# Fitting a helical minibinder to a PIN domain

A protein surface that mixes hydrocarbon with charge poses a chemical problem. A binder gains by shielding nonpolar groups from water, but pays for every polar group it buries without a partner, and each side chain must fit the space available. Here the surface belonged to a PIN domain-containing protein from Sulfolobales, and the design was a minibinder of 78 residues.

Target sequence: MRRKILFDTGFFHVYFSGLNEEAKKAVEEVYTGKSVGYTLDLNLAEFLYTYGKLNGVEEANVRLSLILNSPIKIVSTNKELALRAGELKVKYQNLSIVDCFLVAFAEKENTVIYTTDSEIKRVYKNTIILHS

Starting binder: NPEIRRLQRELRALLRRKRSLERRVERLKPLAASGSPVWIARHQRAQQALQDTKLMIKVTRYQLRKAREAAAAAGEPQ

Here is the predicted structure of the unmutated complex.
């Protein structure tokens, strides 16, 4: 089975900086089919907001178009993920609700998470921390 | 196949833009090294545009590969 990678919002900030070789390699593995790449629809919403505030909505939409036209799979939320995310939020109050959905999906699909947030690694051990 | 031809045209245009941006980045590099805020900003914007163009090429090559695979599965010429 190919390795499954789950990318969060912070990963995309690092990836689009163009300065992190590990981020480039992970996305290249998805393009070549060596890995299966995922991100949540919630992470796209969060990216639009965070990147858009810093750089303008037009610049955020360019990057989002690159993600949406890539082989990265966009995961929609559902009742099963929402209920698991809620359980995780009760247990791990330091995680945002979006991060709880991220961990819920990672558990279900047995992915590695690529993120900039060390709090995620404390909750889900199969996590790679990228540094900007 | 009209989708393949469209993607080929897009890829050629992106490759031309990449070469133009590479030349612009190289021209701006020594000006930015002078420390002038205007030239530093122009160099950074050109570098970002070049990065964006490289990513667009990657996406377009992927889409072209998928379109060719789909045409081959349907028995169409490429």
């Amino acid at each position: 089975m190919r390795r499954k990678i789950l990318f969060d919002t912070g990963f995309f900030h690092v990836y689009f900086s163009g300065l992190n070789e590990e981020a480039k390699k992970a996305v290249e593995e998805v393009y070549t089919g060596k890995s299966v790449g995922y991100t949540l629809d919630l992470n796209l919403a969060e990216f639009l907001y965070t990147y858009g505030k810093l750089n303008g909505v037009e610049e955020a939409n360019v990057r989002l178009s690159l993600i949406l036209n890539s082989p990265i799979k966009i995961v929609s939320t559902n009742k099963e993920l929402a209920l698991r995310a809620g359980e995780l939020k009760v247990k791990y109050q330091n995680l945002s609700i979006v991060d709880c959905f991220l961990v819920a999906f990672a558990e279900k699909e047995n992915t590695v998470i690529y993120t900039t947030d060390s709090e995620i690694k404390r909750v889900y051990k199969n996590t790679i921390i990228l540094h900007s | 196949n009209p989708e393949i031809r469209r993607l080929q045209r897009e890829l050629r245009a992106l490759l031309r833009r990449k070469r133009s941006l590479e030349r612009r980045v190289e021209r701006l590099k020594p000006l930015a090294a002078s420390g002038s805020p205007v030239w530093i900003a122009r160099h950074q914007r050109a570098q970002q545009a070049l990065q964006d163009t490289k990513l667009m090429i990657k996406v377009t090559r992927y889409q072209l590969r998928k379109a060719r695979e789909a045409a081959a599965a349907a028995g169409e010429p490429q």

All structures and binding effects described here were computed, not measured. Each round made one mutation in the template, the best design so far, and a mutation was carried forward only if it improved on that template.

## Along the binder's second helix

Round 1 changed V to L at position 59, and the variant was predicted to bind less strongly than the template. Leucine added a carbon, but neither design could be placed reliably on the target, so no contact explained the loss.

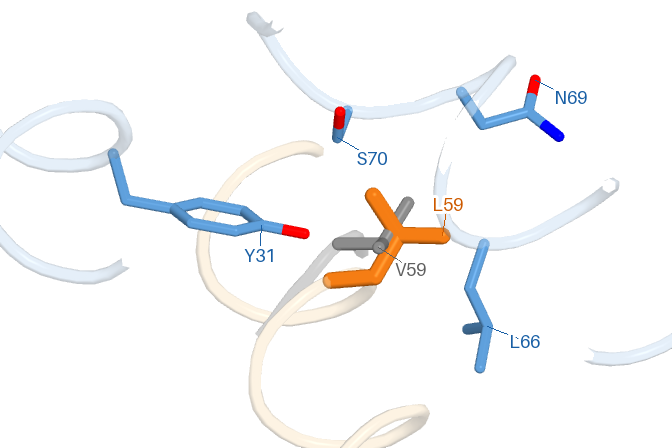
V to L at binder position 59, with the old side chain in gray, the new one in orange, and target Y31, L66, N69 and S70 in blue. In every panel, a dashed line is a polar contact in that particular model; only those that persist from model to model count as bonds in the text.

Given Y to D at position 62 in round 2, the model expected diminished binding. An aromatic ring gave way to a small acid, but with the binding mode still uncertain, the cause could not be traced.

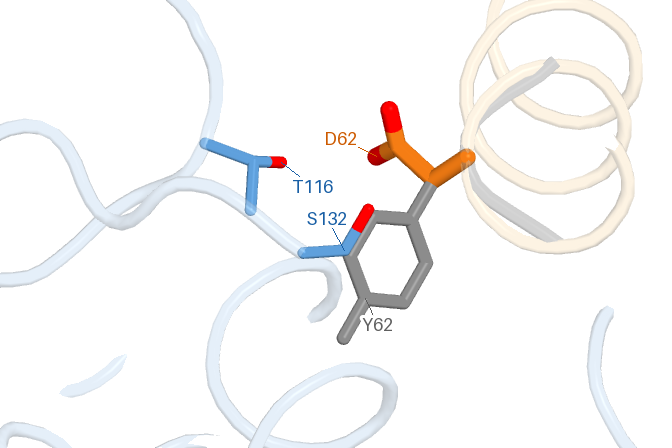
Y to D at position 62, with target T116 and S132 and the old binder laid onto the new pose.

In round 3, Q to A at position 51 rendered the binder less sticky toward the target in the prediction. Removing the amide left the complex as poorly defined as before.

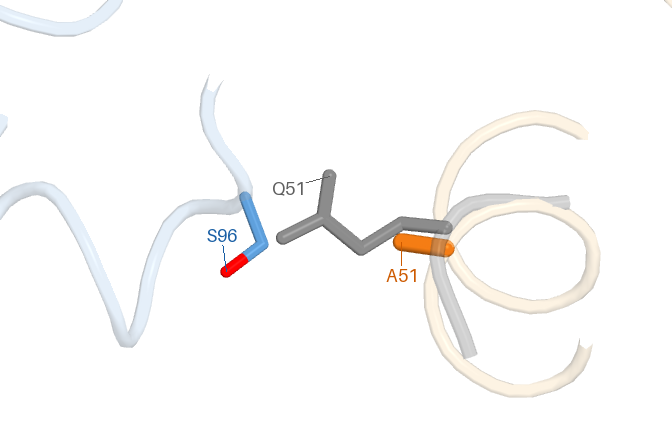
Q to A at position 51, with target S96 and the old binder laid onto the new pose.

Round 4 changed K to E at position 58, and the modeled variant seemed to bind less strongly than the template. Neither charge gave a dependable arrangement from which to read a reason.

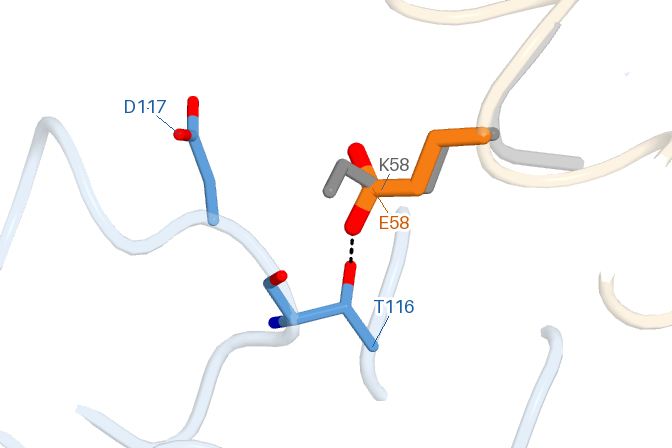
K to E at position 58, with target T116 and D117 and the old binder laid onto the new pose.

With Y to F at position 62 in round 5, binding was expected to weaken. Only a hydroxyl was removed, but its role was unknown while the binder's placement remained in doubt. The starting design stayed the template.

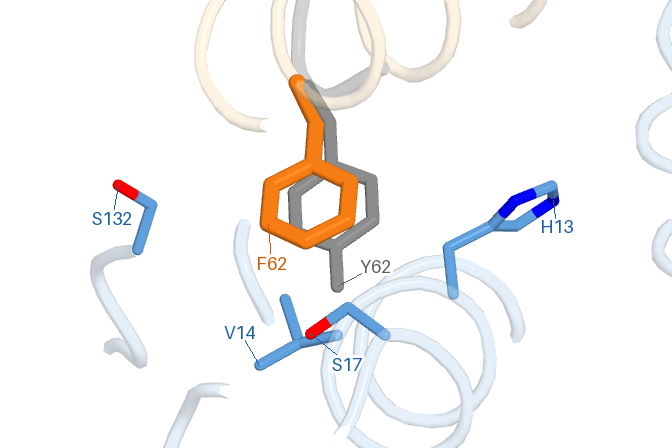
Y to F at position 62, with target H13, V14, S17 and S132 and the old binder laid onto the new pose.

## The target surface from V62 to Y31

In round 6, D to L at position 52 made the binder far stickier in the prediction. A well-defined complex appeared, with binder L52 resting against target V62. Aspartate is costly to strip of water, whereas leucine is readily buried beside valine, so a well-fitting nonpolar contact probably helped seat the helix. This variant became the template.

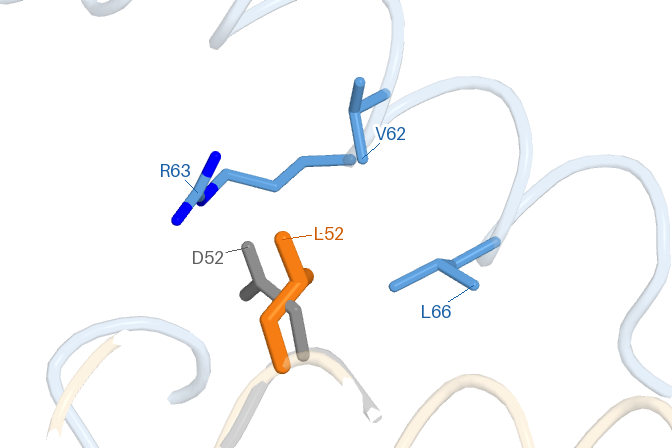
D to L at position 52, with target V62, R63 and L66.

Round 7 changed Y to W at position 62, and the variant was predicted to bind less strongly than the template. Both rings lay against target Y31, S70 and P71, but binder V59 lost contact with target L66. The larger indole may have nudged the helix away without finding a new partner.

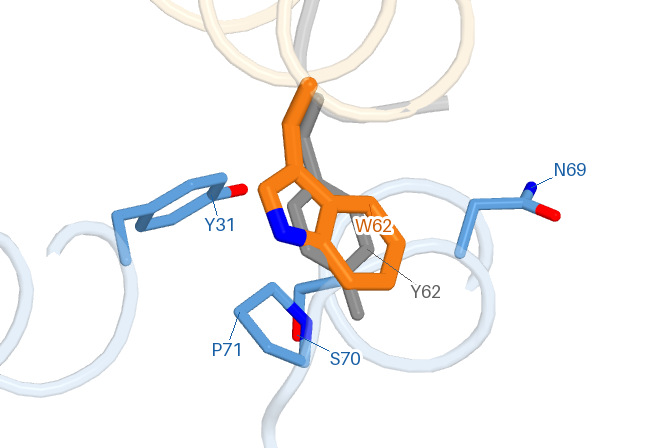
Y to W at position 62, with target Y31, N69, S70 and P71.

Given L to M at position 52 in round 8, the model expected greatly diminished binding. Leucine had touched target V62, whereas the methionine variant had no trustworthy placement. Nonpolar character alone was apparently insufficient, and leucine's branched, less flexible shape may have mattered.

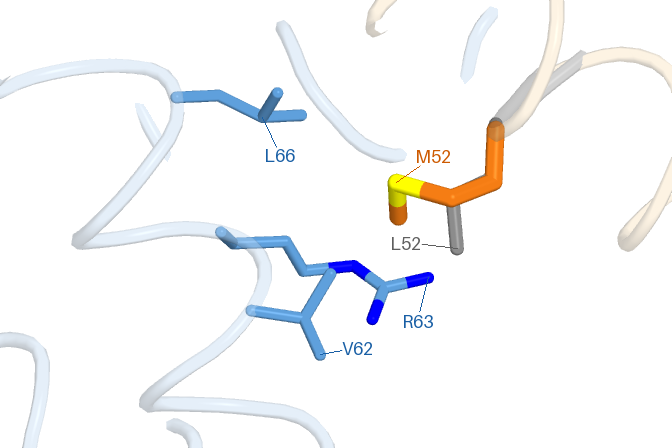
L to M at position 52, with target V62, R63 and L66 and the variant laid onto the earlier design's pose.

In round 9, K to R at position 58 left the modeled binder much less sticky. Lysine had formed a salt bridge with target E28 and leaned on Y31. Arginine, in a different binding mode, lay against target T116 and D117, hydrogen bonding to the former and pairing with the latter's charge. Conserving charge had not conserved the interface.

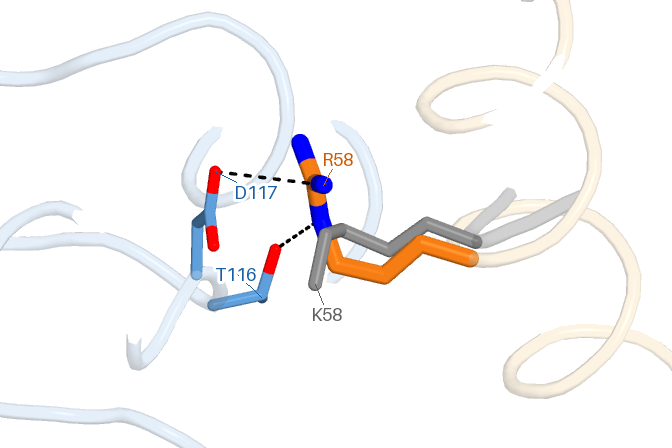
K to R at position 58, with target T116 and D117 and the old binder laid onto the new pose.

## Around target Y15 and F16

Round 10 changed L to R at position 55, and predicted binding fell far below that of the template. Leucine had nestled against target F16 and L66. Arginine instead touched target Y15 and hydrogen bonded to its backbone, while binder L52 gained contact with target R63. These gains probably could not repay the cost of putting a charge where nonpolar surfaces had met.

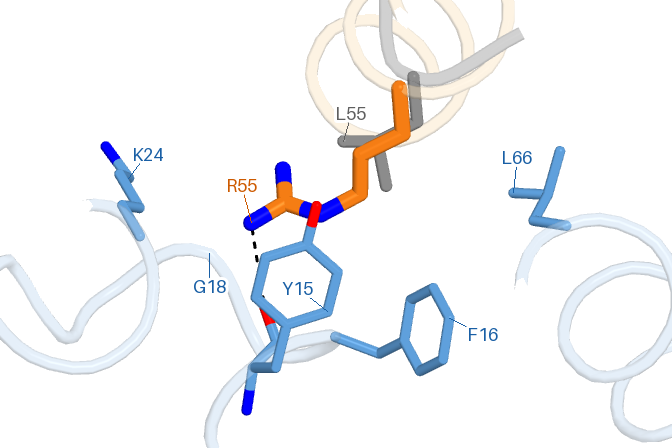
L to R at position 55, with target Y15, F16, G18, K24 and L66.

Given Q to W at position 51 in round 11, the model expected improved binding. Glutamine had made no lasting contact. Tryptophan spread across target Y15, F16, G18 and K24 and hydrogen bonded to the Y15 backbone, and binder L55 also reached that tyrosine. An indole offers both a broad nonpolar face and an NH donor, which plausibly suited this patch. W51 joined L52 in the template.

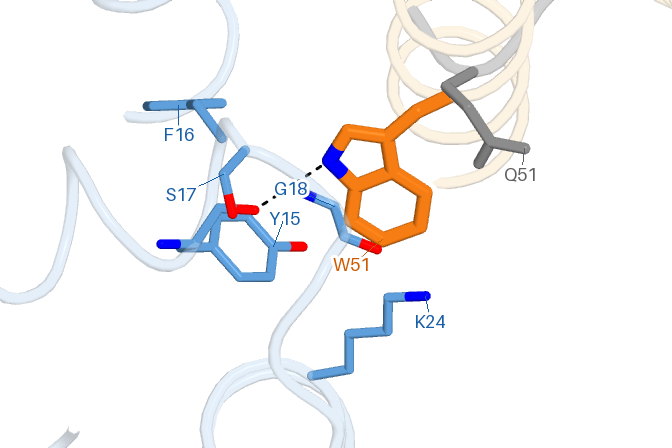
Q to W at position 51, with target Y15, F16, S17, G18 and K24.

## Between target R63 and E28

In round 12, L to F at position 52 rendered the binder less sticky in the prediction. The ring kept leucine's contacts with target V62 and R63 and added L66, which binder M56 now also touched. However, binder W51 lost its hydrogen bond to target Y15, and binder Q63 switched from the backbone of target N69 to its side chain. The extra bulk may have shifted the helix.

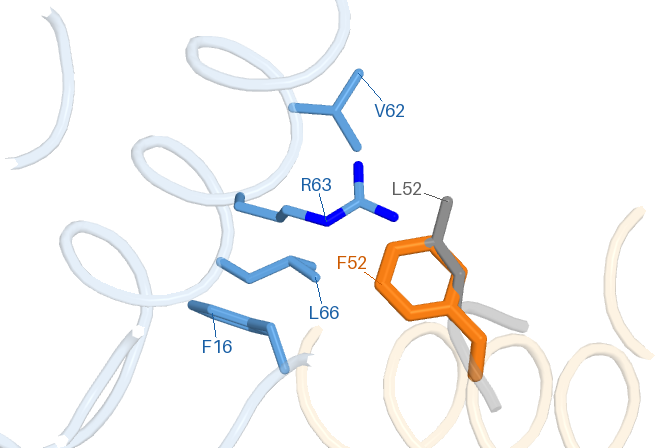
L to F at position 52, with target F16, V62, R63 and L66.

Round 13 repeated K to E at position 58, and this variant was predicted to bind about as strongly as the template. The salt bridge to target E28 disappeared while contact with target Y31 persisted, suggesting that the bridge contributed little here. The same mutation had hurt the starting design, so its effect depended on context. The template kept K58.

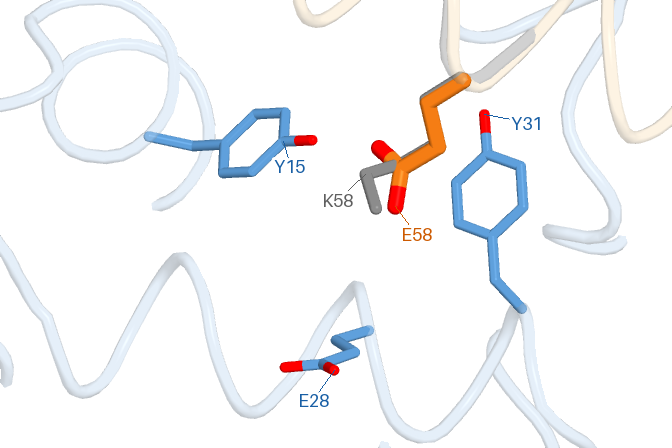
K to E at position 58, with target Y15, E28 and Y31.

With V to K at position 59 in round 14, weaker binding was expected. Lysine touched target L66 and N69 as valine had, but binder Y62 lost contact with target S70, and binder Q63 lost its hydrogen bond to the N69 backbone. A long, charged side chain seemed to unsettle its neighbors.

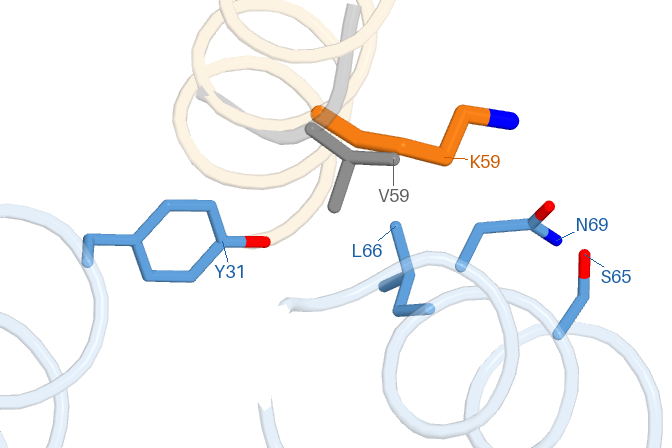
V to K at position 59, with target Y31, S65, L66 and N69.

In round 15, K to Y at position 58 made the modeled binder far less sticky. Tyrosine retained contact with target Y31 but gave up the bridge to E28. Although binder Q63 gained a hydrogen bond to target N69, binder W51 lost both its packing and its hydrogen bond with target Y15, and binder L52 parted from target V62. Accommodating the rigid ring may have pulled those contacts apart.

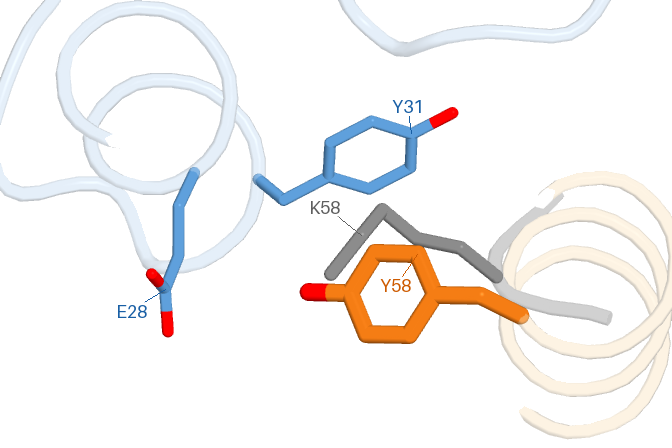
K to Y at position 58, with target E28 and Y31.

Round 16 changed L to E at position 52, and the computed variant seemed to bind less strongly than the template. Leucine's packing against target V62 and R63 was replaced by a salt bridge to R63, with the like charge of target E59 close by. The ion pair probably could not offset both repulsion and lost packing.

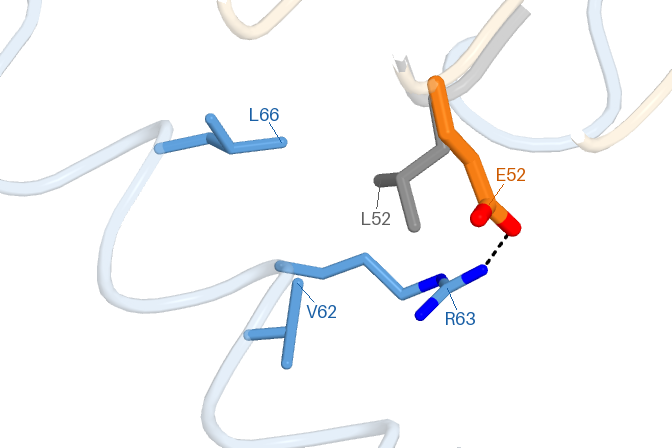
L to E at position 52, with target V62, R63 and L66.

Given K to L at position 58 in round 17, the model expected improved binding. Leucine stayed against target Y31 without the bridge to E28, and the hydrogen bond from binder Q63 moved from the backbone of target N69 to its side chain. A compact aliphatic group likely covered the tyrosine without the cost of partly burying a charge. L58 entered the template.

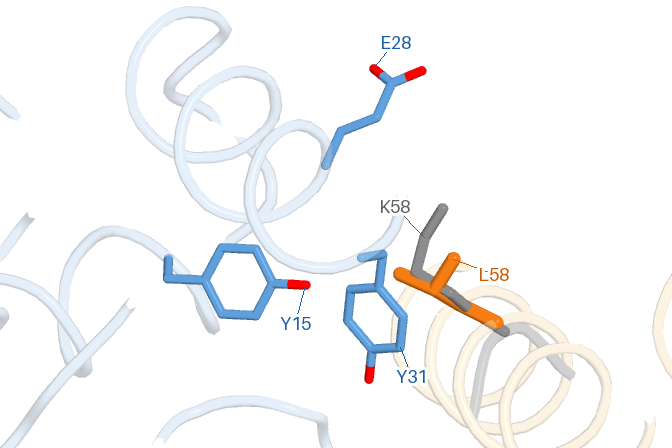
K to L at position 58, with target Y15, E28 and Y31.

## Between target Y15 and L66

In round 18, L to V at position 55 rendered the binder stickier in the prediction. Valine kept contact with target Y15 and L66 but no longer reached F16. Binder M56 met target L66, and binder Q63 returned from the side chain of target N69 to its backbone. The smaller residue may have let the helix settle closer, and it was retained.

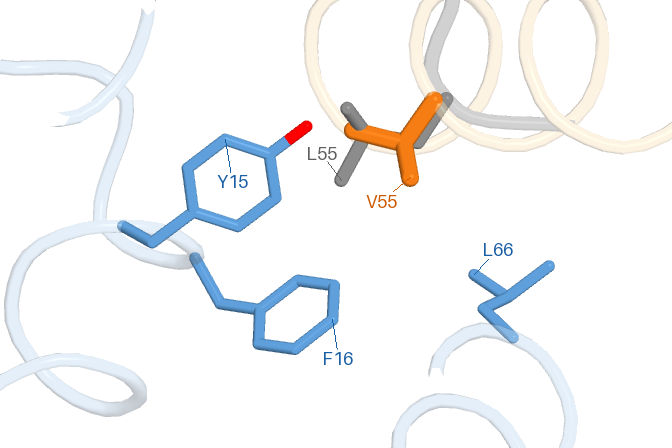
L to V at position 55, with target Y15, F16 and L66.

## The interface as a whole

The best design combined W51, L52, V55 and L58. It formed a well-defined modeled complex and was predicted to bind far better than the starting design.

Final binder: NPEIRRLQRELRALLRRKRSLERRVERLKPLAASGSPVWIARHQRAQQALWLTKVMILVTRYQLRKAREAAAAAGEPQ

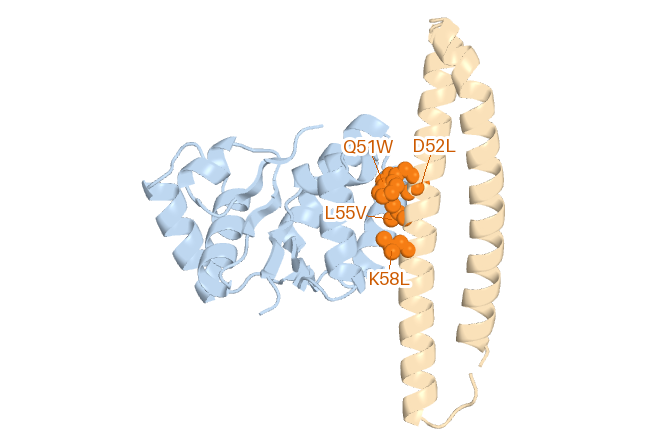
The final complex, with the target in pale blue, the binder in pale orange, and side chains that differ from the start as orange spheres.

The predictions favored a largely nonpolar face on the binder's second helix, with size matched to each position. Leucine at 52 suited target V62 and R63, and tryptophan at 51 covered the target's Y15 and F16 patch while bonding to its backbone. Small valines at 55 and 59 met target L66, leucine at 58 lay against target Y31, and tyrosine at 62 spanned target Y31, S70 and P71. Binder M56 touched target L66, while binder Q63 and R65 hydrogen bonded to the backbones of target N69 and Y31, respectively, although these positions were never varied.

The predictions disfavored long, positive side chains at binder positions 55 and 59, arginine or tyrosine at 58, tryptophan at 62, and acids, methionine or phenylalanine at 52. On this surface they preferred well-fitted nonpolar side chains to salt bridges, and rewarded added bulk where it reached new surface without dislodging existing contacts.